# Reshaping an antibody against an iris lectin

The starting design is an antibody Fv modelled against the strands and neighbouring loops of jacalin-related lectin 3-like from Iris pallida. Every structure and outcome here is a computational prediction, with nothing measured experimentally.

Target: METSADTFIKLACVGGIDSGNVWDYFHSKIDQILIWYSSDVICCLQFLRRDLDCKTKLSPKYGGVGTSATNFEAILVGGSVLEISGSFYGNCIRTLRIVTSSGTYGPYGTAKALYTPFSFKTPIGIVGFHGFYRSDYLSAIGVYIDTGSGSKVKKESF

Starting design: VH: QVHLQQSGAELLRPGTSVKMSCKASGYTFAYYWMGWTKQRPGHGLEWIGDIYPGLDIINYNEKFKGKATLTADKSSSTAYMQFSSLTSEDSAIYYCARYDDEYDFAERIDYWGQGTSVTVSS VL: DIILTQDELSNPVTSGESVSISCRSSKSLVDDDEEGEFNWFLQRPGQSPQLLIYLELVRASGVSDRFSGSGSGTDFTLEISRVKAEDVGVYYCQQGKDTNITFGGGTKLEIK

Backbone model:
Amino acid sequence: METSADTFIKLACVGGIDSGNVWDYFHSKIDQILIWYSSDVICCLQFLRRDLDCKTKLSPKYGGVGTSATNFEAILVGGSVLEISGSFYGNCIRTLRIVTSSGTYGPYGTAKALYTPFSFKTPIGIVGFHGFYRSDYLSAIGVYIDTGSGSKVKKESF
Amino acid sequence: QVHLQQSGAELLRPGTSVKMSCKASGYTFAYYWMGWTKQRPGHGLEWIGDIYPGLDIINYNEKFKGKATLTADKSSSTAYMQFSSLTSEDSAIYYCARYDDEYDFAERIDYWGQGTSVTVSS
Amino acid sequence: DIILTQDELSNPVTSGESVSISCRSSKSLVDDDEEGEFNWFLQRPGQSPQLLIYLELVRASGVSDRFSGSGSGTDFTLEISRVKAEDVGVYYCQQGKDTNITFGGGTKLEIK
């Protein structure tokens, strides 16, 4: 999404880049993050938002929730997502840890020495997500970050 | 493979209540929205509300707040809808439907039960 | 609420002909640079509704390529080519953009 203030930066994915279906979720008000996982992989992400004082809406499921997804967690954002971190190996996101305005969640999944760690961290906020998934796991994850201050390149109304 | 089996037809008197059921199979009940829709001749389809059993999140159409009560029993994979203070205008077919939220759109109302016929007679 | 208005078809349709079914929204279903959440259903006699088209133009799984959706914003059309007996039923448009999901009043397709 291109905004009129140029206040956001899309950071490149980590994990299994180009492995599976591409996904992109950019929304300024994410209320909850739903995570399915096993001891082996992060199986699926889904984002929940509320508009106005009305119907709760969900993103598509990014990944799958079949028999391999043995755990389900819902994370209350409560403001902003400040950090997404975890690990990947073999084209799969293996663990996730999420820091929001309301707290620290995870790590989900089971870390192993062979896994490559990653971290996306911002003092202002993560405002979107993107990546790749296959039918039964999350392959790659990246973020959109709010830059806040250095972004008035074009004259725009908000 | 996804299957929704709704409870049988109901013949009821005005002023009473009805609780109808929708039993799900072929998927993990807790992980998907279950919506409810009313169909009355001359009024087409009306969305009543939906429930996400895994989080106990319920949305109601404002028109049905106070009239409809949605619940779910995860242990039996069954969604319920209760209508109170029945009138002849509640005579309708009521459908449950599971949303499909994979791929490119999260609110496909794609898997429908067979419907429950409710008749309210004096 | 967003009100969806569907016109009636004036006459039964001859088998093999094409038909267009229209739906108008009281409010634009497109935010700035996003597509509207607009869908089409068919309810055949004695059956539950069946999703035909979602996101204005995407055919649901197993739906014949004789069905196509078009339009955006406030004006939407479902086109059915080479109409067959199995296409008889009531067609509903549906939106899910705002607070409540709403359906159009339905357009009945009959074959003479």
């Amino acid at each position: 999404m291109e905004t009129s203030a140029d206040t956001f930066i899309k950071l490149a994915c980590v994990g299994g880049i180009d492995s599976g279906n591409v996904w992109d979720y950019f929304h300024s008000k994410i209320d909850q993050i739903l995570i399915w996982y096993s001891s082996d992989v992060i199986c699926c992400l889904q984002f929940l938002r509320r508009d106005l004082d009305c119907k709760t809406k969900l993103s598509p499921k990014y990944g799958g929730v079949g028999t391999s997804a043995t755990n389900f967690e819902a994370i209350l954002v409560g403001g902003s997502v400040l950090e997404i971190s975890g690990s990947f190996y073999g084209n799969c996101i293996r663990t996730l840890r999420i820091v929001t305005s309301s707290g620290t969640y995870g790590p989900y999944g089971t870390a192993k020495a062979l896994y490559t760690p990653f971290s996306f961290k911002t003092p202002i906020g993560i405002v979107g997500f993107h990546g790749f998934y296959r039918s039964d796991y999350l392959s790659a994850i990246g973020v959109y970050i709010d830059t806040g201050s250095g972004s008035k390149v074009k004259k725009e109304s908000f | 493979q996804v299957h929704l089996q709704q409870s049988g037809a109901e013949l009821l008197r005005p002023g009473t209540s009805v609780k109808m059921s929708c039993k799900a199979s072929g998927y993990t009940f807790a992980y998907y929205w279950m919506g409810w829709t009313k169909q009355r001749p001359g009024h087409g389809l009306e969305w009543i509300g939906d429930i996400y059993p895994g989080l106990d999140i319920i949305n109601y159409n404002e028109k049905f707040k106070g009239k409809a009560t949605l619940t779910a029993d995860k242990s039996s994979s069954t969604a319920y809808m209760q209508f109170s203070s029945l009138t002849s205008e509640d005579s309708a077919i009521y459908y449950c439907a599971r949303y499909d939220d994979e791929y490119d759109f999260a609110e496909r109302i794609d898997y429908w039960g067979q419907g429950t016929s409710v008749t309210v007679s004096s | 609420d967003i009100i969806l208005t569907q016109d009636e078809l004036s006459n039964p349709v001859t088998s093999g002909e094409s038909v267009s079914i229209s739906c108008r929204s009281s409010k634009s279903l497109v935010d700035d640079d996003e597509e509207g959440e607009f869908n089409w259903f068919l309810q055949r006699p004695g059956q539950s509704p069946q999703l035909l088209i979602y996101l204005e133009l995407v055919r649901a799984s197993g739906v014949s390529d004789r069905f196509s959706g078009s339009g955006s914003g406030t004006d939407f059309t479902l086109e059915i080519s080479r109409v067959k007996a199995e296409d008889v039923g009531v067609y509903y448009c549906q939106q899910g953009k705002d607070t409540n999901i709403t359906f159009g009043g339905g357009t009945k397709l009959e074959i003479k």

Numbering is sequential along each chain. Antibody residues are marked heavy or light, and unmarked residues belong to the target.

Heavy Tyr31 and heavy Leu55 cover a hydrophobic patch around Leu34, Trp36 and Phe72, while heavy Trp33 and heavy Tyr52 meet Leu58. Salt bridges join heavy Asp101 to Lys61, heavy Glu107 to Lys55, and light Glu37 to Lys57.

Each round modifies the best design so far, and its substitutions carry forward only if they improve on that design.

## Round 1: heavy Y32S, L55Y and N59H

Q: Heavy Tyr32 touches Lys61 and Val65, heavy Leu55 covers Leu34, Phe72 and Ala74, and heavy Asn59 meets Lys55 and Thr56. What happens when all three change?

A: The variant is a far poorer predicted binder, with no reliable placement on the target. Disturbing several contact sites together may be too much.

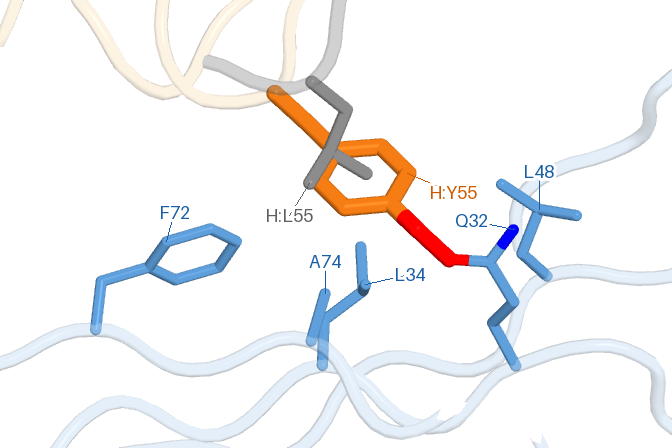
Heavy L55Y near Leu34, Phe72 and Ala74, with the old side chain gray, the new one orange and target residues blue. Each close-up shows one of several predicted models, with close polar atoms joined by dashes; the text counts only contacts that most of the models share.

## Round 2: heavy L55I and Y103H

Q: Heavy Leu55 sits on the hydrophobic patch, while heavy Tyr103 grazes Pro60 and Tyr133. How do isoleucine and histidine compare?

A: The predicted effect is negative. Heavy Ile55 keeps Leu34 and Phe72 but loses Ala74. Heavy Tyr52 gains hydrogen bonds to Gln46 and Lys61, perhaps too little to offset packing lost at Lys55 and Thr56.

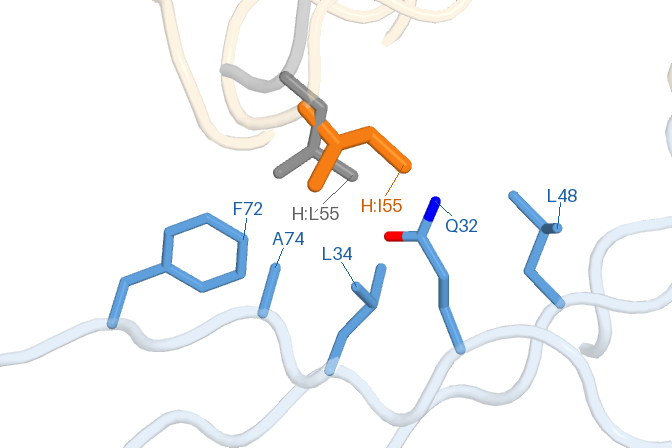
Heavy L55I beside Leu34, Phe72 and Ala74.

## Round 3: heavy G54L and L55I, light E37L

Q: Heavy Gly54 brushes Phe72 beside heavy Leu55, and light Glu37 pairs with Lys57. What if all three carry branched hydrophobic side chains?

A: The substitutions are predicted to impair binding. The pose shifts, with heavy Leu54 reaching Trp36 and Phe72 while heavy Ile55 and heavy Tyr31 lose Phe72. The new leucine may simply displace its neighbours, and the Lys57 salt bridge disappears too.

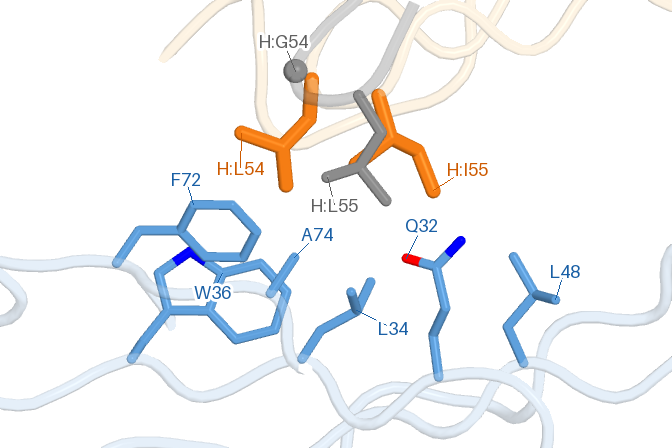
Heavy G54L and L55I near Leu34, Trp36 and Phe72.

## Round 4: heavy Y99D, light T99M

Q: Heavy Tyr99 has no stable target contact, and light Thr99 only skims Lys55. Does replacing them matter?

A: The variant scores far below the best design so far, and its pose is uncertain. The old contacts do not explain why.

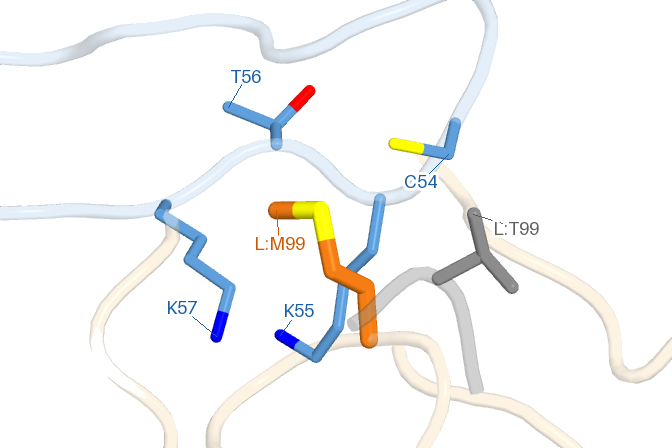
Light T99M near Lys55 and Thr56, with the variant laid onto the earlier pose.

## Round 5: heavy L55I and Y103N, light L57S

Q: Heavy Leu55 covers the patch, heavy Tyr103 grazes Pro60 and Tyr133, and light Leu57 lacks a lasting contact. How does isoleucine fare alongside two small polar replacements?

A: This is a poorer predicted binder. Heavy Asn103 meets Tyr133 and forms a backbone hydrogen bond with Lys61, but heavy Ile55 retains only Leu34 in the shifted pose. Thinner packing there and at Lys55 and Thr56 may outweigh the gains.

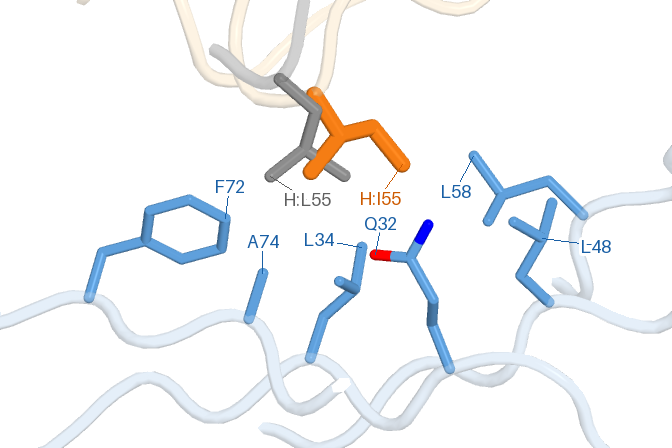
Heavy L55I near Leu34, Leu48 and Phe72.

## Round 6: heavy W33M and E107I

Q: Heavy Trp33 rests on Thr56 and Leu58, and heavy Glu107 pairs with Lys55. What comes of trading a ring and a charge for methionine and isoleucine?

A: The pair is predicted to improve binding and carries forward. Both new side chains contact Leu58, and the pose shifts, with heavy Tyr52 reaching Leu34 and hydrogen bonding to Gln46. A nonpolar cluster around Leu58 plausibly repays the lost salt bridge, though neither substitution can take sole credit.

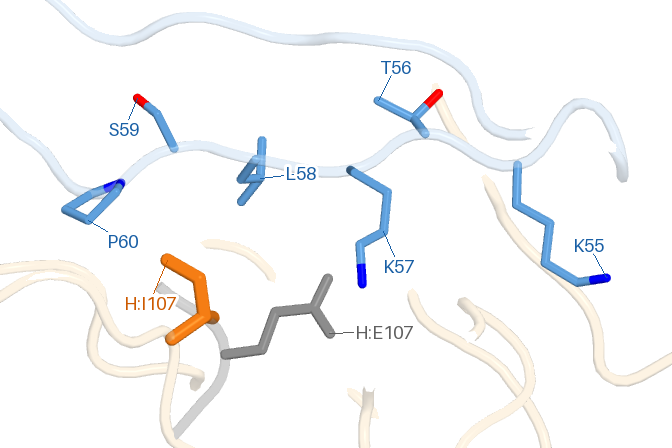
Heavy E107I beside Lys55, Leu58 and Pro60.

## Round 7: heavy D104I, light D98W

Q: Heavy Asp104 brushes Pro60 and Tyr133, and light Asp98 brushes Lys57. What do larger, hydrophobic replacements do?

A: The predicted effect is strongly negative. Heavy Ile104 engages Tyr133, and light Trp98 lies against Lys57 and Leu58. However, heavy Ile107 loses Leu58 and packing thins at Lys55 and Lys61, suggesting that the new contacts compete with existing ones.

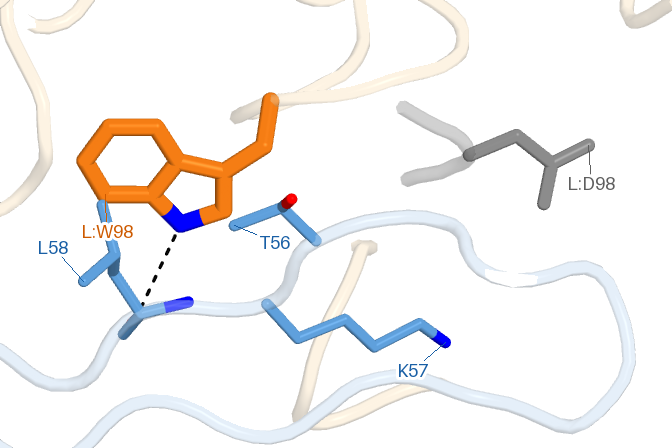
Light D98W near Lys57 and Leu58, with the old binder laid onto the new pose.

## Round 8: heavy D101E, light D32E

Q: Heavy Asp101 hydrogen bonds to Gln46 and pairs with Lys61, while light Asp32 has no regular partner. What if both acids lengthen?

A: Predicted binding is essentially unchanged, so the aspartates stay. Heavy Glu101 makes the same contacts, suggesting that the carboxylate matters more than its exact reach.

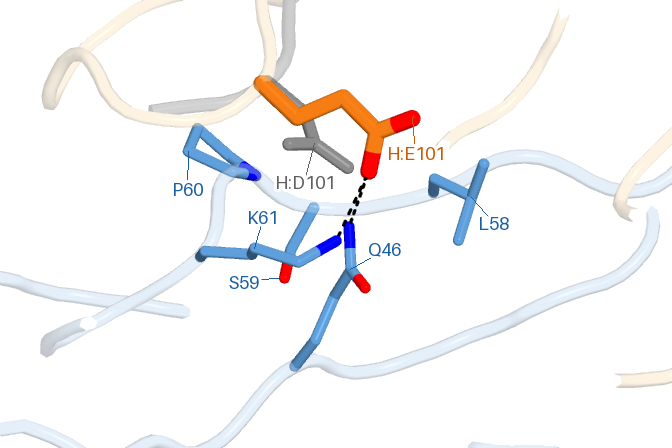
Heavy D101E beside Gln46 and Lys61.

## Round 9: heavy Y52N and L55V

Q: Heavy Tyr52 meets Leu34, Leu58 and Gln46, and heavy Leu55 covers Leu34 and Phe72. How do smaller side chains fare?

A: They give a much poorer predicted binder with no dependable pose. Shrinking both probably leaves the hydrophobic surface poorly covered.

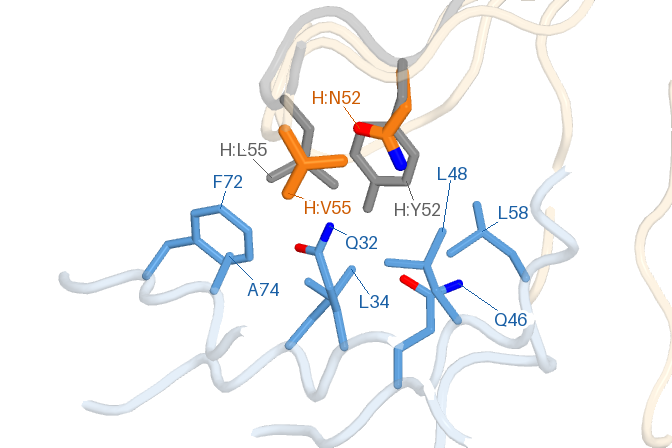
Heavy Y52N and L55V near Leu34, Gln46, Leu58 and Phe72.

## Round 10: heavy Y32Q, light E34G and F38L

Q: Heavy Tyr32 touches Lys61 and Val65, light Glu34 pairs with Arg49, and light Phe38 has no stable contact. What does trimming them do?

A: The design scores below the best so far. Heavy Gln32 only grazes Lys61, and the Arg49 salt bridge vanishes. These losses may outweigh a regained bridge between light Glu37 and Lys57.

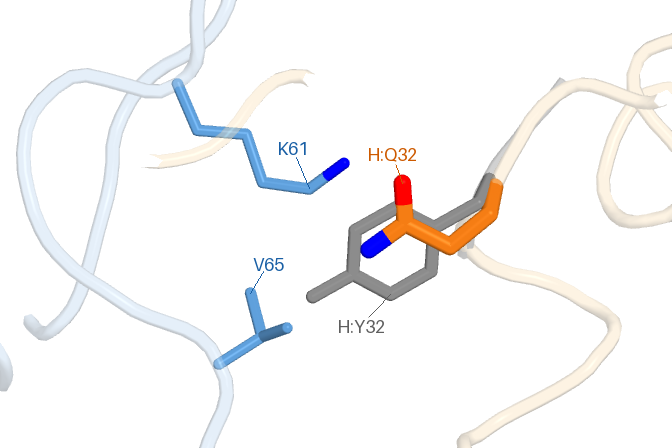
Heavy Y32Q beside Lys61 and Val65.

## Round 11: heavy L55I and Y103H, light K97V

Q: Heavy Leu55 covers Leu34 and Phe72, heavy Tyr103 skims Tyr133, and light Lys97 skims Lys57. How does round 2's pair behave here, joined by a valine?

A: The result is a better predicted binder, and all three substitutions carry forward. Heavy Ile55 adds Leu48, heavy His103 stays peripheral, and light Val97 makes no lasting contact. Removing a positive charge near Lys57 may help, or round 6's pose may suit isoleucine. This round cannot separate the two.

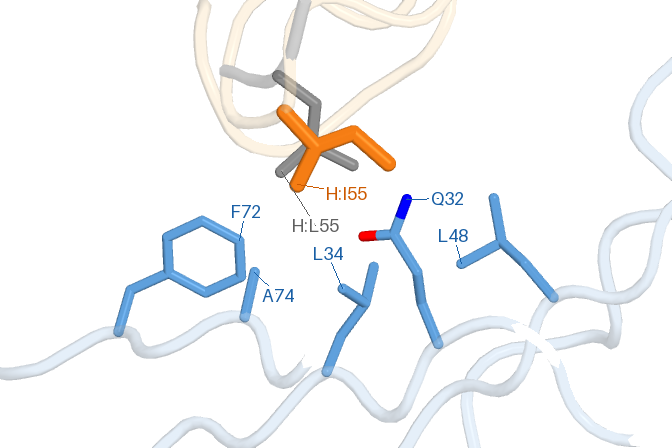
Heavy L55I among Leu34, Leu48 and Phe72.

## Round 12: heavy I55M and I107F, light T99W

Q: Heavy Ile55 covers Leu34, Leu48 and Phe72, heavy Ile107 lies along Leu58 to Pro60, and light Thr99 meets Lys55 and Thr56. What about longer or bulkier side chains?

A: They are predicted to impair binding. Heavy Met55 trades Leu48 for Ala74, light Trp99 engages Thr56 and Lys57, and heavy Phe107 loses steady contact. Shape seems to matter as well as hydrophobicity.

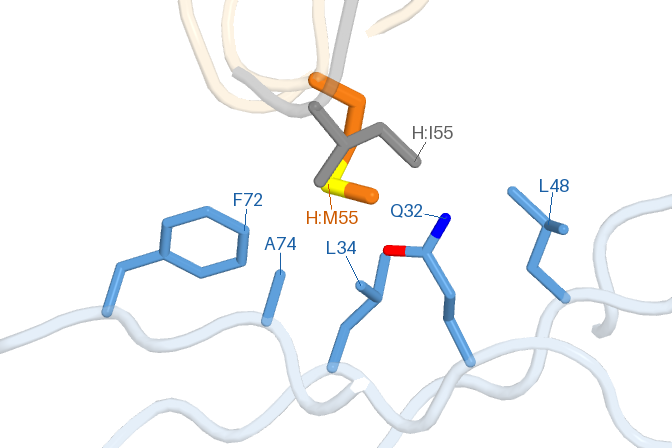
Heavy I55M near Leu48, Phe72 and Ala74.

## Round 13: heavy N59S, D101Y and D104N

Q: Heavy Asn59 hydrogen bonds to the Thr56 backbone, heavy Asp101 holds Gln46 and Lys61, and the backbone of heavy Asp104 bonds to Tyr133. What follows from replacing them?

A: The variant scores far below the best design so far. All those polar links disappear, and heavy Tyr101 rests on Leu58 and Pro60 instead. Losing the acid facing Lys61 is a likely contributor, though it is not tested alone.

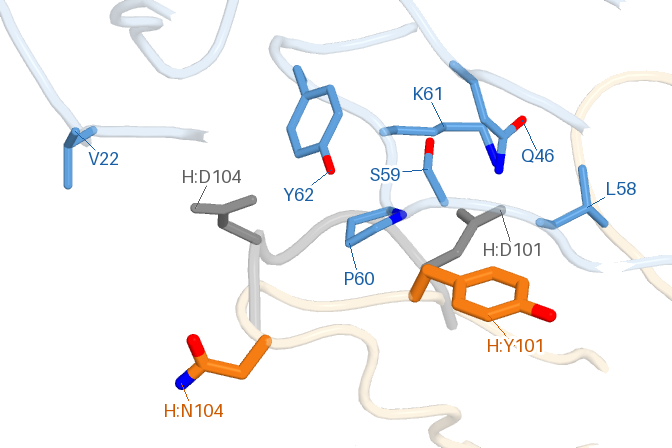
Heavy D101Y and D104N near Gln46, Pro60 and Lys61.

## Round 14: heavy Y52F, I55H and I107S

Q: Heavy Tyr52 hydrogen bonds to Gln46, heavy Ile55 covers the patch, and heavy Ile107 lines Leu58 to Pro60. What if the first loses its hydroxyl and the others turn polar?

A: The predicted effect is sharply negative. Heavy Phe52 gains Trp36 but loses Gln46, heavy His55 bonds to Gln32 while leaving Leu34 and Leu48, and heavy Ser107 has no stable partner. The chemistry probably matches these sites less well.

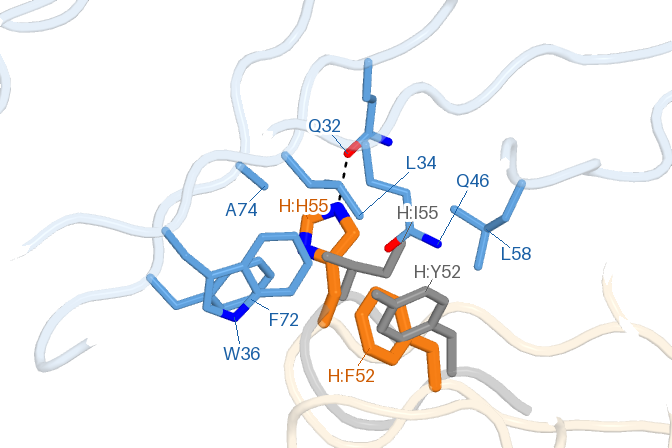
Heavy Y52F and I55H near Gln32, Leu34, Trp36 and Gln46.

## Round 15: heavy Y52K and I55V

Q: Heavy Tyr52 spans Leu34, Leu58 and Gln46, while heavy Ile55 meets Leu34, Leu48 and Phe72. How do lysine and valine compare?

A: They are predicted to impair binding severely, and no convincing pose emerges. As in round 9, removing the ring while shortening its neighbour likely undermines hydrophobic packing.

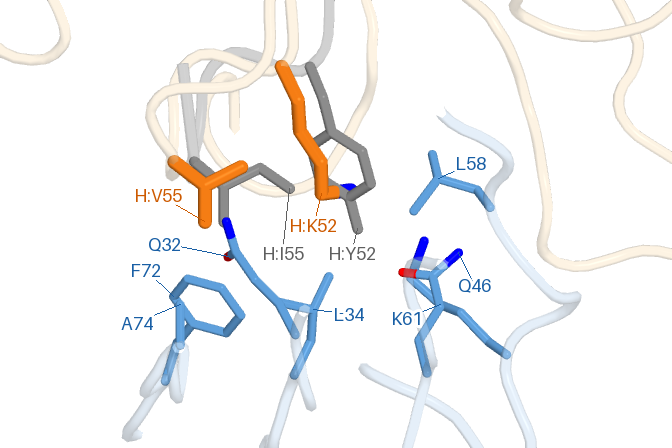
Heavy Y52K and I55V near Leu34, Leu58, Lys61 and Phe72.

## The best design

The round 11 design is the best overall, carrying heavy W33M, L55I, Y103H and E107I with light K97V. It is a far better predicted binder than the start, with a confidently modelled interface.

Final design: VH: QVHLQQSGAELLRPGTSVKMSCKASGYTFAYYMMGWTKQRPGHGLEWIGDIYPGIDIINYNEKFKGKATLTADKSSSTAYMQFSSLTSEDSAIYYCARYDDEHDFAIRIDYWGQGTSVTVSS VL: DIILTQDELSNPVTSGESVSISCRSSKSLVDDDEEGEFNWFLQRPGQSPQLLIYLELVRASGVSDRFSGSGSGTDFTLEISRVKAEDVGVYYCQQGVDTNITFGGGTKLEIK

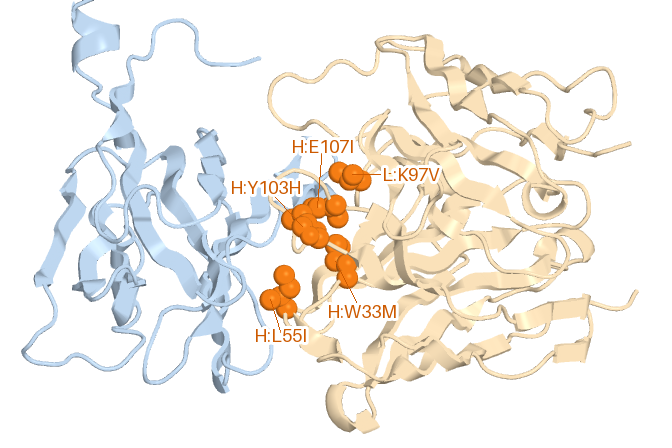
The final complex, with the target pale blue, the binder pale orange and substituted side chains as orange spheres.

## What this target wants

The predictions favor well-fitted hydrophobic cover on the target's strands: heavy Tyr31 on Trp36 and Phe72, heavy Ile55 on Leu34, Leu48 and Phe72, and heavy Met33 and heavy Ile107 around Leu58. Heavy Tyr52 links these areas and hydrogen bonds to Gln46.

They also favor acids facing the target's basic residues, with aspartate or glutamate at heavy 101 for Lys61, and light Glu34 and light Glu37 toward Arg49 and Lys57. Heavy Tyr32 on Val65 and heavy Asn59 at the Thr56 backbone add support.

The predictions discourage shrinking heavy 52 and 55 together, removing the acid at heavy 101, and adding bulk that displaces existing contacts. These lessons come from combined substitutions, and context matters: heavy L55I appears in three poorer predicted binders as well as in the best.